Scientist: The target is a DUF7693 domain-containing protein from Pseudomonas: MTALLTARDVCQRLREAALGVLMFNRSETPADTGLVAVDIEGWRLLLDVEGGRLHHCEQCRCPDGREWHFNSRYGTDPVNLLSTWELAQIENLLKH

The starting nanobody, numbered sequentially along its chain, is: EVQLVESGGGLVQAGGSLRLSCVASGITLEDSPIAWYRQPPGNERDWVATIVDDEQYYADSVKGRFTVSRDNAKNTLYLQMNSLEPEDTATYYCWDIGSQIWGQGTLVTVSS

The predicted pose of the binder on its target:
């Protein structure tokens, strides 16, 4: 049985990218939905980015098949768990 | 423009030590998260260590053997490498995380 990813798991992955522990790669594939695809060493995230600001993480899938999906009604957004500095670092990485 | 220049690489026997330097311009290292990476021959770049403010983070493979430090007055990042092993052979890069600028690298070869 595949365990589900938690918002804290996704936040930790983003934190490690902000610290340079893991490589952060933006996909060149444009998203019509306004979501940006990001790869953090095999973890695939869809991030809601508007005007250079990161608003929320829509979903995350790790290579072992575990997934996390944003639930706007009941869910904790991993992006809201980031510190101000961590958020700014991710936004800088998304510029490239 | 951001520029990072590594130095201090060379040939060393297993068990030996080296200190690498990374001199930065265009950024203030005190305010910037900087990492050391290494690229073994024929392989991908691997994270080695990061310094953010006064916190140091290390890859498991180098903990206890490598020490990252920063001299803010010289705007220079250091990597002290002790107890070197042949598996540490790689080109070592410093990397400014925010700007995603890499240095040109310095080659470290550890002979058995």
């Amino acid at each position: 049985m595949t365990a589900l990813l938690t918002a804290r798991d996704v936040c930790q992955r983003l934190r490690e990218a902000a610290l340079g522990v893991l490589m952060f790669n933006r996909s060149e594939t444009p998203a019509d939905t306004g979501l940006v695809a990001v790869d953090i060493e095999g973890w695939r995230l869809l991030l809601d980015v508007e005007g250079g600001r990161l608003h929320h993480c829509e979903q995350c899938r790790c290579p072992d098949g575990r997934e996390w999906h944003f639930n706007s009604r009941y869910g904790t957004d991993p992006v809201n768990l980031l510190s101000t500095w961590e958020l700014a670092q991710i936004e800088n990485l998304l510029k490239h | 423009e951001v520029q990072l220049v590594e130095s201090g690489g060379g040939l060393v026997q297993a068990g030996g030590s080296l200190r690498l330097s990374c001199v930065a311009s265009g950024i203030t290292l005190e305010d910037s998260p900087i990492a050391w990476y290494r690229q073994p021959p024929g392989n991908e770049r691997d994270w080695v260590a990061t310094i953010v403010d006064d916190e140091q983070y290390y890859a498991d493979s180098v903990k206890g053997r490598f020490t990252v430090s920063r001299d803010n007055a010289k705007n220079t990042l250091y990597l002290q490498m002790n107890s070197l092993e042949p598996e540490d052979t790689a080109t070592y890069y410093c990397w400014d995380i925010g700007s995603q600028i890499w240095g040109q690298g310095t080659l470290v070869t550890v002979s058995s």

Colleague: Every structure and every effect on binding here is a computed estimate, not a measurement.

Scientist: Should the binder mutations P33V and V52H go into affinity maturation?

Colleague: Yes, they are predicted to boost binding, so both stay. In CDR1, proline 33 rests against the target's W85, whereas valine also reaches target L19 and Q89. In CDR2, histidine 52 keeps valine's contact with W85. The binder's T50 and I97 also pick up contacts with target L19 and L93, respectively. Broader packing may explain the gain, but neither mutation can take the credit alone.

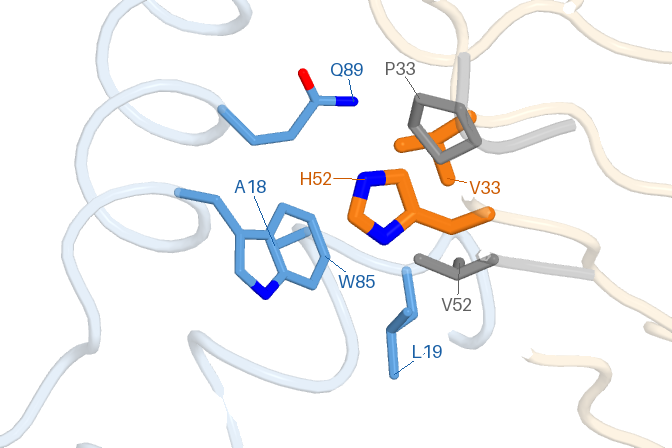
P33V and V52H near target L19, W85 and Q89, with old side chains gray, new ones orange and target residues blue. Only one of the repeated predictions is pictured each time, with dashes for its possible hydrogen bonds; only those that persist from model to model count as bonds in the text.

Scientist: Is the predicted effect of Y57G with G98I positive, negative or null?

Colleague: Strongly negative, with no reliable bound structure. Y57 in CDR2 normally lies against target L19, and glycine removes that aromatic surface. G98 in CDR3 only grazes target Q89, N92 and H96, and isoleucine adds bulk there. Either change could be responsible, and neither is kept.

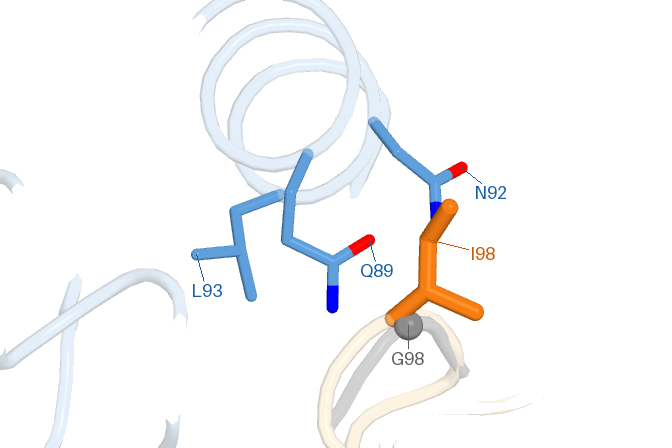
G98I laid onto the earlier design's pose, near target Q89, N92 and L93.

Scientist: Does S99N give better affinity than the best design so far?

Colleague: Yes, better predicted affinity, and it carries forward. Serine and asparagine both just brush target H96 from this CDR3 position, and the binder's I97 loses its contact with target L93. The contacts don't explain the improvement.

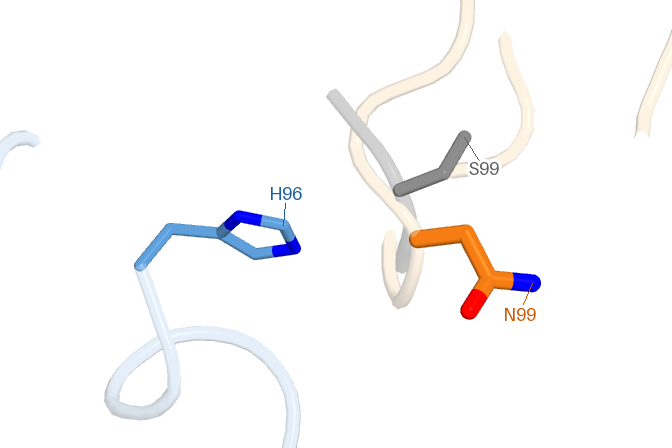
S99N beside target H96.

Scientist: Would you label T50Y, W95T and I97N together as a gain, a loss or neutral?

Colleague: A large predicted loss, and no dependable complex emerges. T50 in CDR2 had hydrogen-bonded to the backbone of target L19. In CDR3, W95 had covered target G20 and M23, and I97 had covered L19 and G20. The trial enlarges a small hydrogen-bonding residue and swaps two hydrophobic ones for smaller or more polar ones, plausibly disrupting the fit around this stretch of the target.

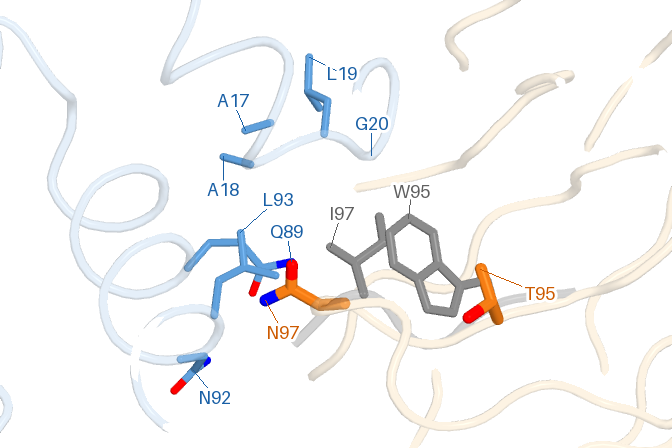
I97N and W95T laid onto the earlier design's pose, near target L19 and G20.

Scientist: Are T28I, I97V and G98N worth taking forward?

Colleague: Yes, the set is expected to improve binding and joins the best design so far. Where glycine offered little, N98 hydrogen-bonds to target Q89 and, through its own backbone, to N92. The shorter V97 keeps target G20 but lets go of L19, while CDR1 position 28 has no lasting target contact either way. The binder's H52 gains a hydrogen bond to target W85, and V33 loses Q89. The new polar contacts may help, though the three mutations aren't separated.

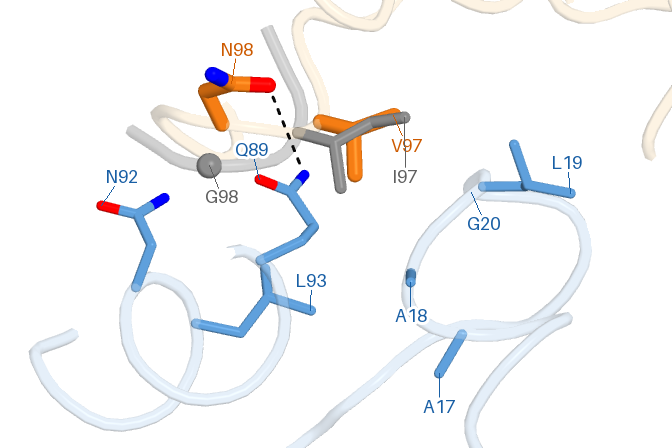
I97V and G98N near target L19, G20, Q89 and N92.

Scientist: Which way do Y57A and Q100L move affinity?

Colleague: Sharply down, in the prediction, so they are dropped. Alanine 57 no longer holds target L19 as tyrosine did. At CDR3 position 100, glutamine's contact with target L93 gives way to leucine's with H96. Both trials that strip the Y57 ring have fared badly, which makes it a suspect, but each includes another mutation.

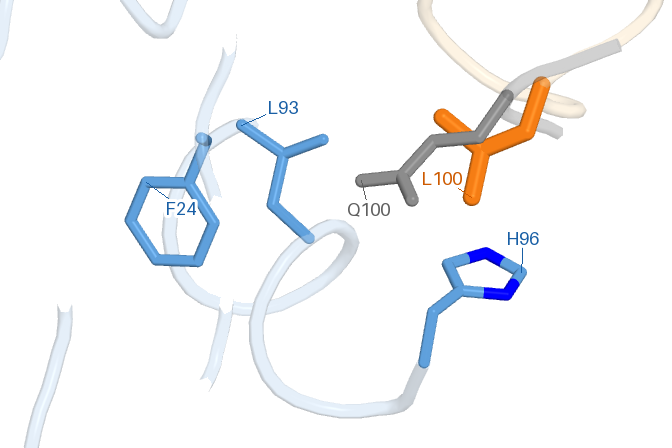
Q100L near target F24, L93 and H96.

Scientist: Does N98I bind more tightly than the best design so far?

Colleague: No, modelled affinity is about equal, and N98 stays. Isoleucine gives up the hydrogen bonds to target Q89 and N92 and instead nestles against those residues and L93, while the binder's Q100 loses L93. Packing apparently can replace polar bonding here. Isoleucine's being tolerated also casts suspicion on Y57G in the earlier pairing with G98I, although the background differs.

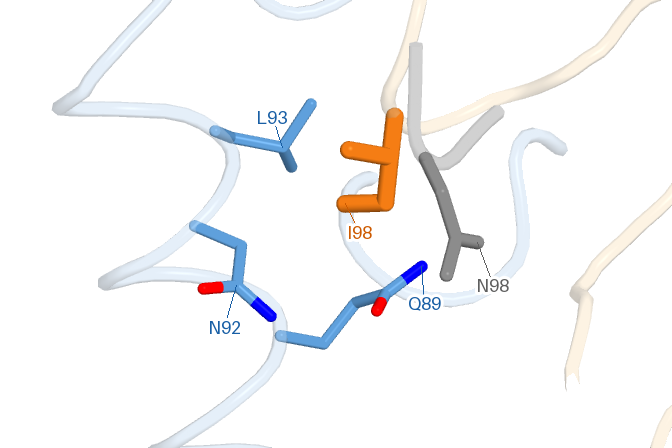
N98I beside target Q89, N92 and L93.

Scientist: Gain, loss or neutral for T50L?

Colleague: A large computed loss, so threonine remains. Leucine touches target L19 but has no hydroxyl to hydrogen-bond with its backbone. The binder's H52 also loses its hydrogen bond to target W85 and gains contact with L19. This single mutation suggests that position 50 needs a small polar side chain, and that extra hydrophobic surface is a poor substitute.

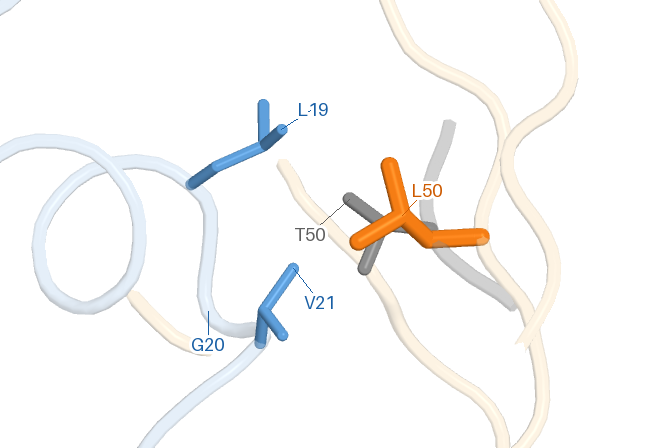
T50L near target L19, G20 and V21.

Scientist: Should T50I with W95F advance?

Colleague: No, the pair is predicted to undermine binding severely, leaving no trustworthy docked arrangement. Isoleucine shares threonine's branching but lacks the hydroxyl that reaches the target's L19 backbone. Phenylalanine shrinks the ring system that lay against target M23. Given T50L, the change at 50 could be enough, so this says little about W95F itself.

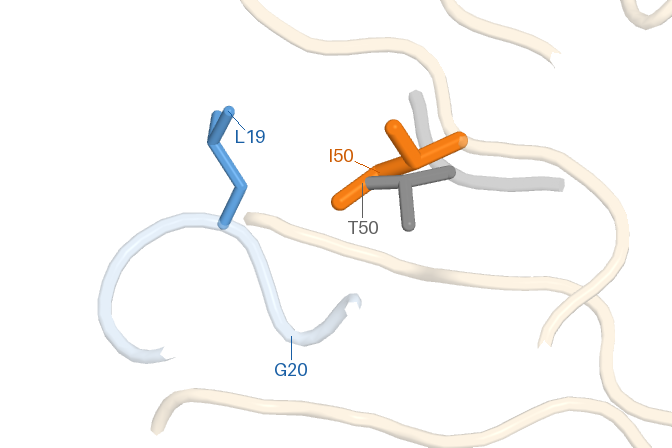
T50I near target L19 and G20.

Scientist: Is A35W with Y57G positive, negative or null for affinity?

Colleague: Very negative by prediction, again without a credible bound structure, and both are discarded. A35 in CDR1 only skims target G20, and tryptophan may be too large for that space. But Y57G again removes the ring from target L19, so crowding at 35 remains a guess.

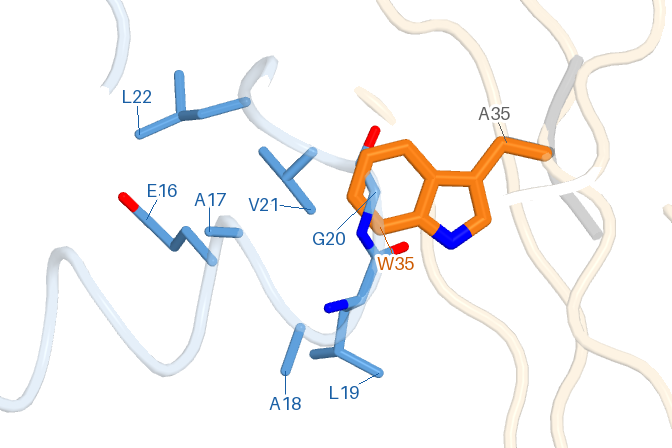
A35W laid onto the earlier design's pose, near target L19, G20 and V21.

Scientist: Does Q100L alone improve on the best design so far?

Colleague: No, expected affinity is about the same, so Q100 stays. As before, the contact moves from target L93 to H96. Since that exchange costs little by itself, the large drop with Y57A and Q100L most likely comes from losing tyrosine's cover over target L19.

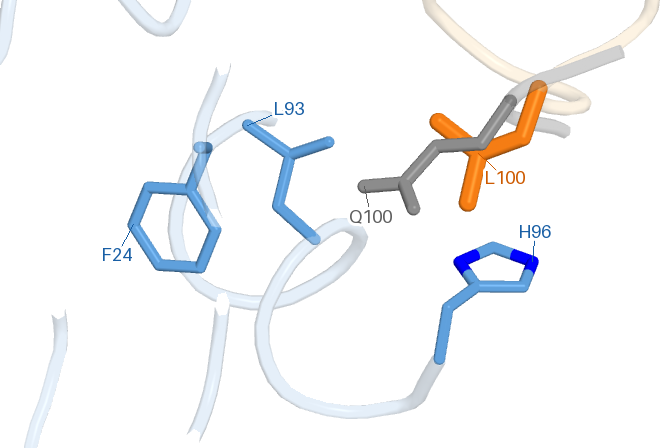
Q100L near target F24, L93 and H96.

Scientist: How would you classify N98L?

Colleague: Neutral for predicted binding, and it isn't adopted. Leucine trades asparagine's hydrogen bonds to target Q89 and N92 for packing against N92 and L93. As with isoleucine, this part of the target helix seems to accept either chemistry.

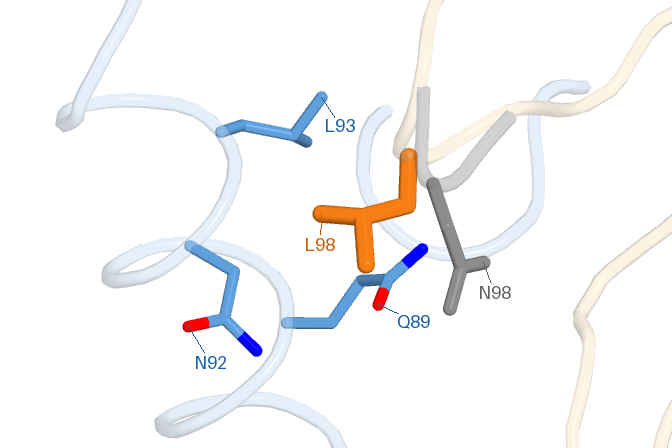
N98L beside target Q89, N92 and L93.

Scientist: Do V33I and N98H belong in the next round?

Colleague: No, they are predicted to weaken binding. Isoleucine 33 retains target L19 and W85 and adds Q89. Histidine 98 loses the hydrogen bond to Q89, but lies against target N92, bonds to it through side chain and backbone, and makes a backbone hydrogen bond to H96. Those added contacts don't account for the decline, and it can't be pinned on either mutation.

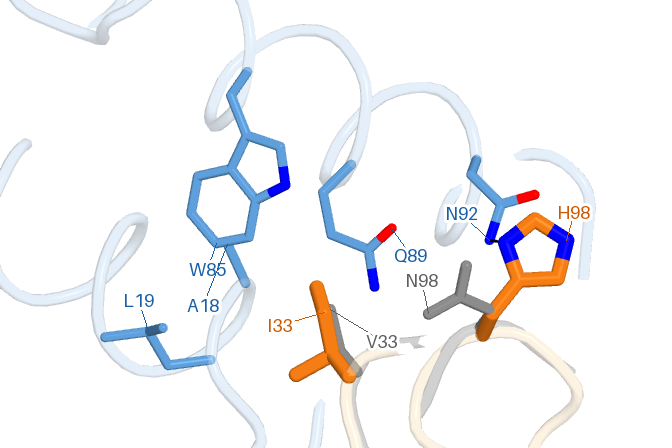
V33I and N98H near target L19, W85, Q89 and N92.

Scientist: What effect do I34M and E55D have on affinity?

Colleague: A positive one in the prediction, and both carry forward. Neither position 34 in CDR1 nor 55 in CDR2 has a persistent target contact, before or after. An indirect effect on loop shape is conceivable, but the contacts offer no explanation.

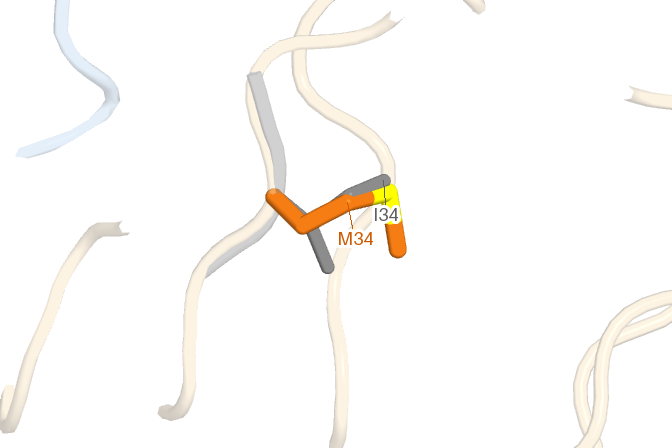
I34M, with no target residue close enough to be drawn.

Scientist: Do V33W, T50I and N99Q beat the best design so far?

Colleague: No, predicted affinity is far poorer, and the binder finds no convincing placement. Tryptophan puts a large ring where V33 fitted against target L19 and W85. T50I again removes the hydroxyl that bonds to the L19 backbone, while N99Q lengthens a side chain that hardly meets target H96. The result matches the other replacements of T50, though crowding at 33 could contribute.

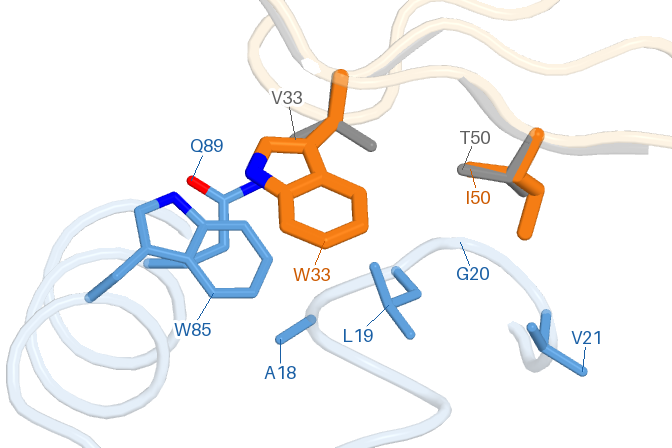
V33W and T50I laid onto the earlier design's pose, near target L19, G20 and W85.

Scientist: Is D54E a gain, a loss or neutral?

Colleague: Neutral, as modelled, so D54 remains. The mutation keeps the negative charge and slightly lengthens a CDR2 side chain that makes no steady contact with the target in either form.

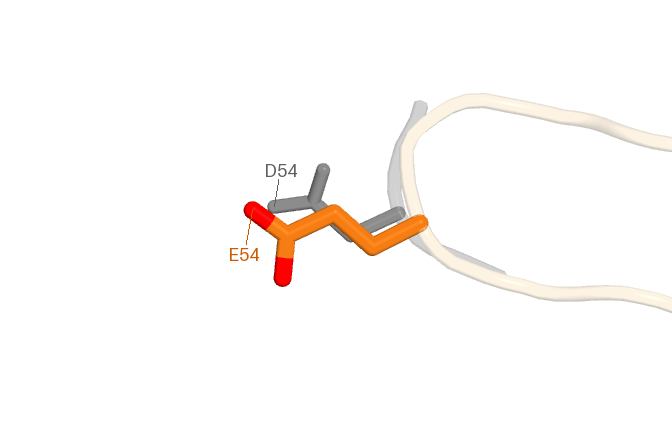
D54E, with no target residue close enough to be drawn.

Scientist: Should S32H go into affinity maturation?

Colleague: Yes, it is expected to strengthen binding, and it is kept. Neither serine nor histidine at this CDR1 position engages the target consistently, but the binder's V97 now reaches target L19. Histidine may subtly reposition the neighbouring loops, though that is only an inference.

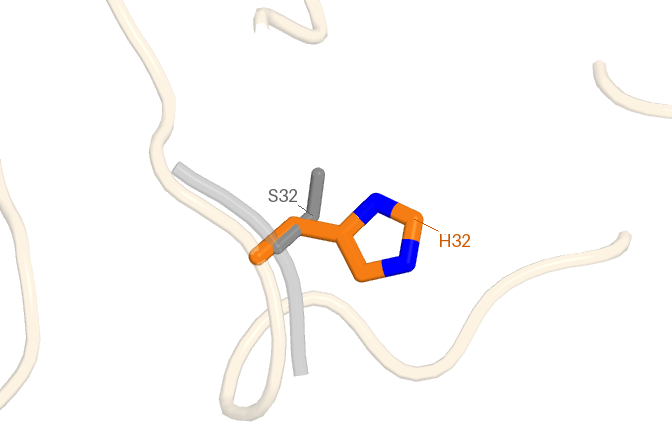
S32H, with no target residue close enough to be drawn.

Scientist: Is V97P positive, negative or null?

Colleague: Strongly negative in the prediction, so valine stays. V97 sits against target L19 and G20, whereas proline only glances off G20, Q89 and L93. The binder's Q100 also loses target L93. Proline restricts the backbone and lacks an amide hydrogen, so it may distort CDR3 as well as giving up hydrophobic contact.

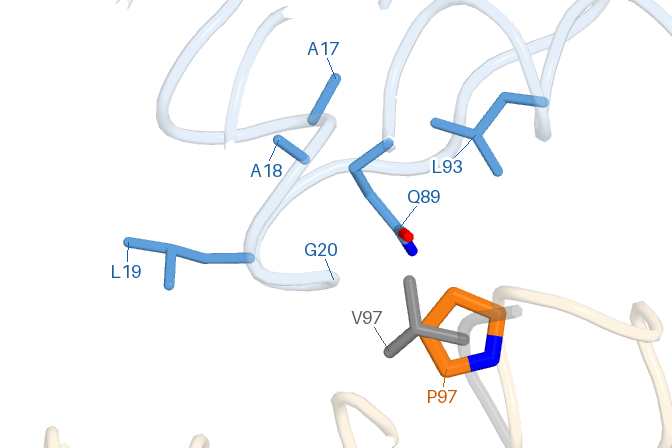
V97P near target L19, G20, Q89 and L93.

Scientist: Which design comes out best overall?

Colleague: The one combining T28I, S32H, P33V, I34M, V52H, E55D, I97V, G98N and S99N. Its predicted binding is far better than the starting design's, with a confidently modelled interface: EVQLVESGGGLVQAGGSLRLSCVASGIILEDHVMAWYRQPPGNERDWVATIHDDDQYYADSVKGRFTVSRDNAKNTLYLQMNSLEPEDTATYYCWDVNNQIWGQGTLVTVSS

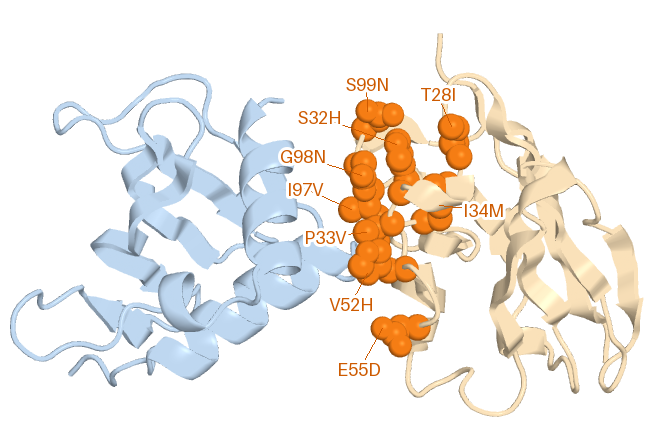
The final complex, with the target pale blue, the binder pale orange and side chains that differ from the start as orange spheres.

Scientist: What does this target want from a binder?

Colleague: The predictions favor hydrophobic cover and backbone hydrogen bonds along target L19 to M23. Binder V33, T50, Y57 and V97 surround L19, and T50 bonds to its backbone. The best-supported choices are the small hydroxyl-bearing threonine at 50, an aromatic ring at 57, and a branched hydrophobic residue at 97.

The binder's framework contributes too, although these positions aren't varied: Y37 bonds to the backbone of target G20 and V21, and W47 contacts V21. Y37 and W102 join CDR3's W95 around target M23.

Against the target's helical residues, binder H52 lies on W85, N98 bonds to Q89 and N92, and Q100 contacts L93 while also bonding to the backbone of target F24. This side appears more forgiving, accepting isoleucine or leucine at 98 and leucine at 100.

The predictions argue against larger or purely hydrophobic residues at 50, cutting back Y57, and proline at 97. Tryptophan at 33 or 35 and smaller residues at 95 are also doubtful, but they appear only alongside other suspect mutations.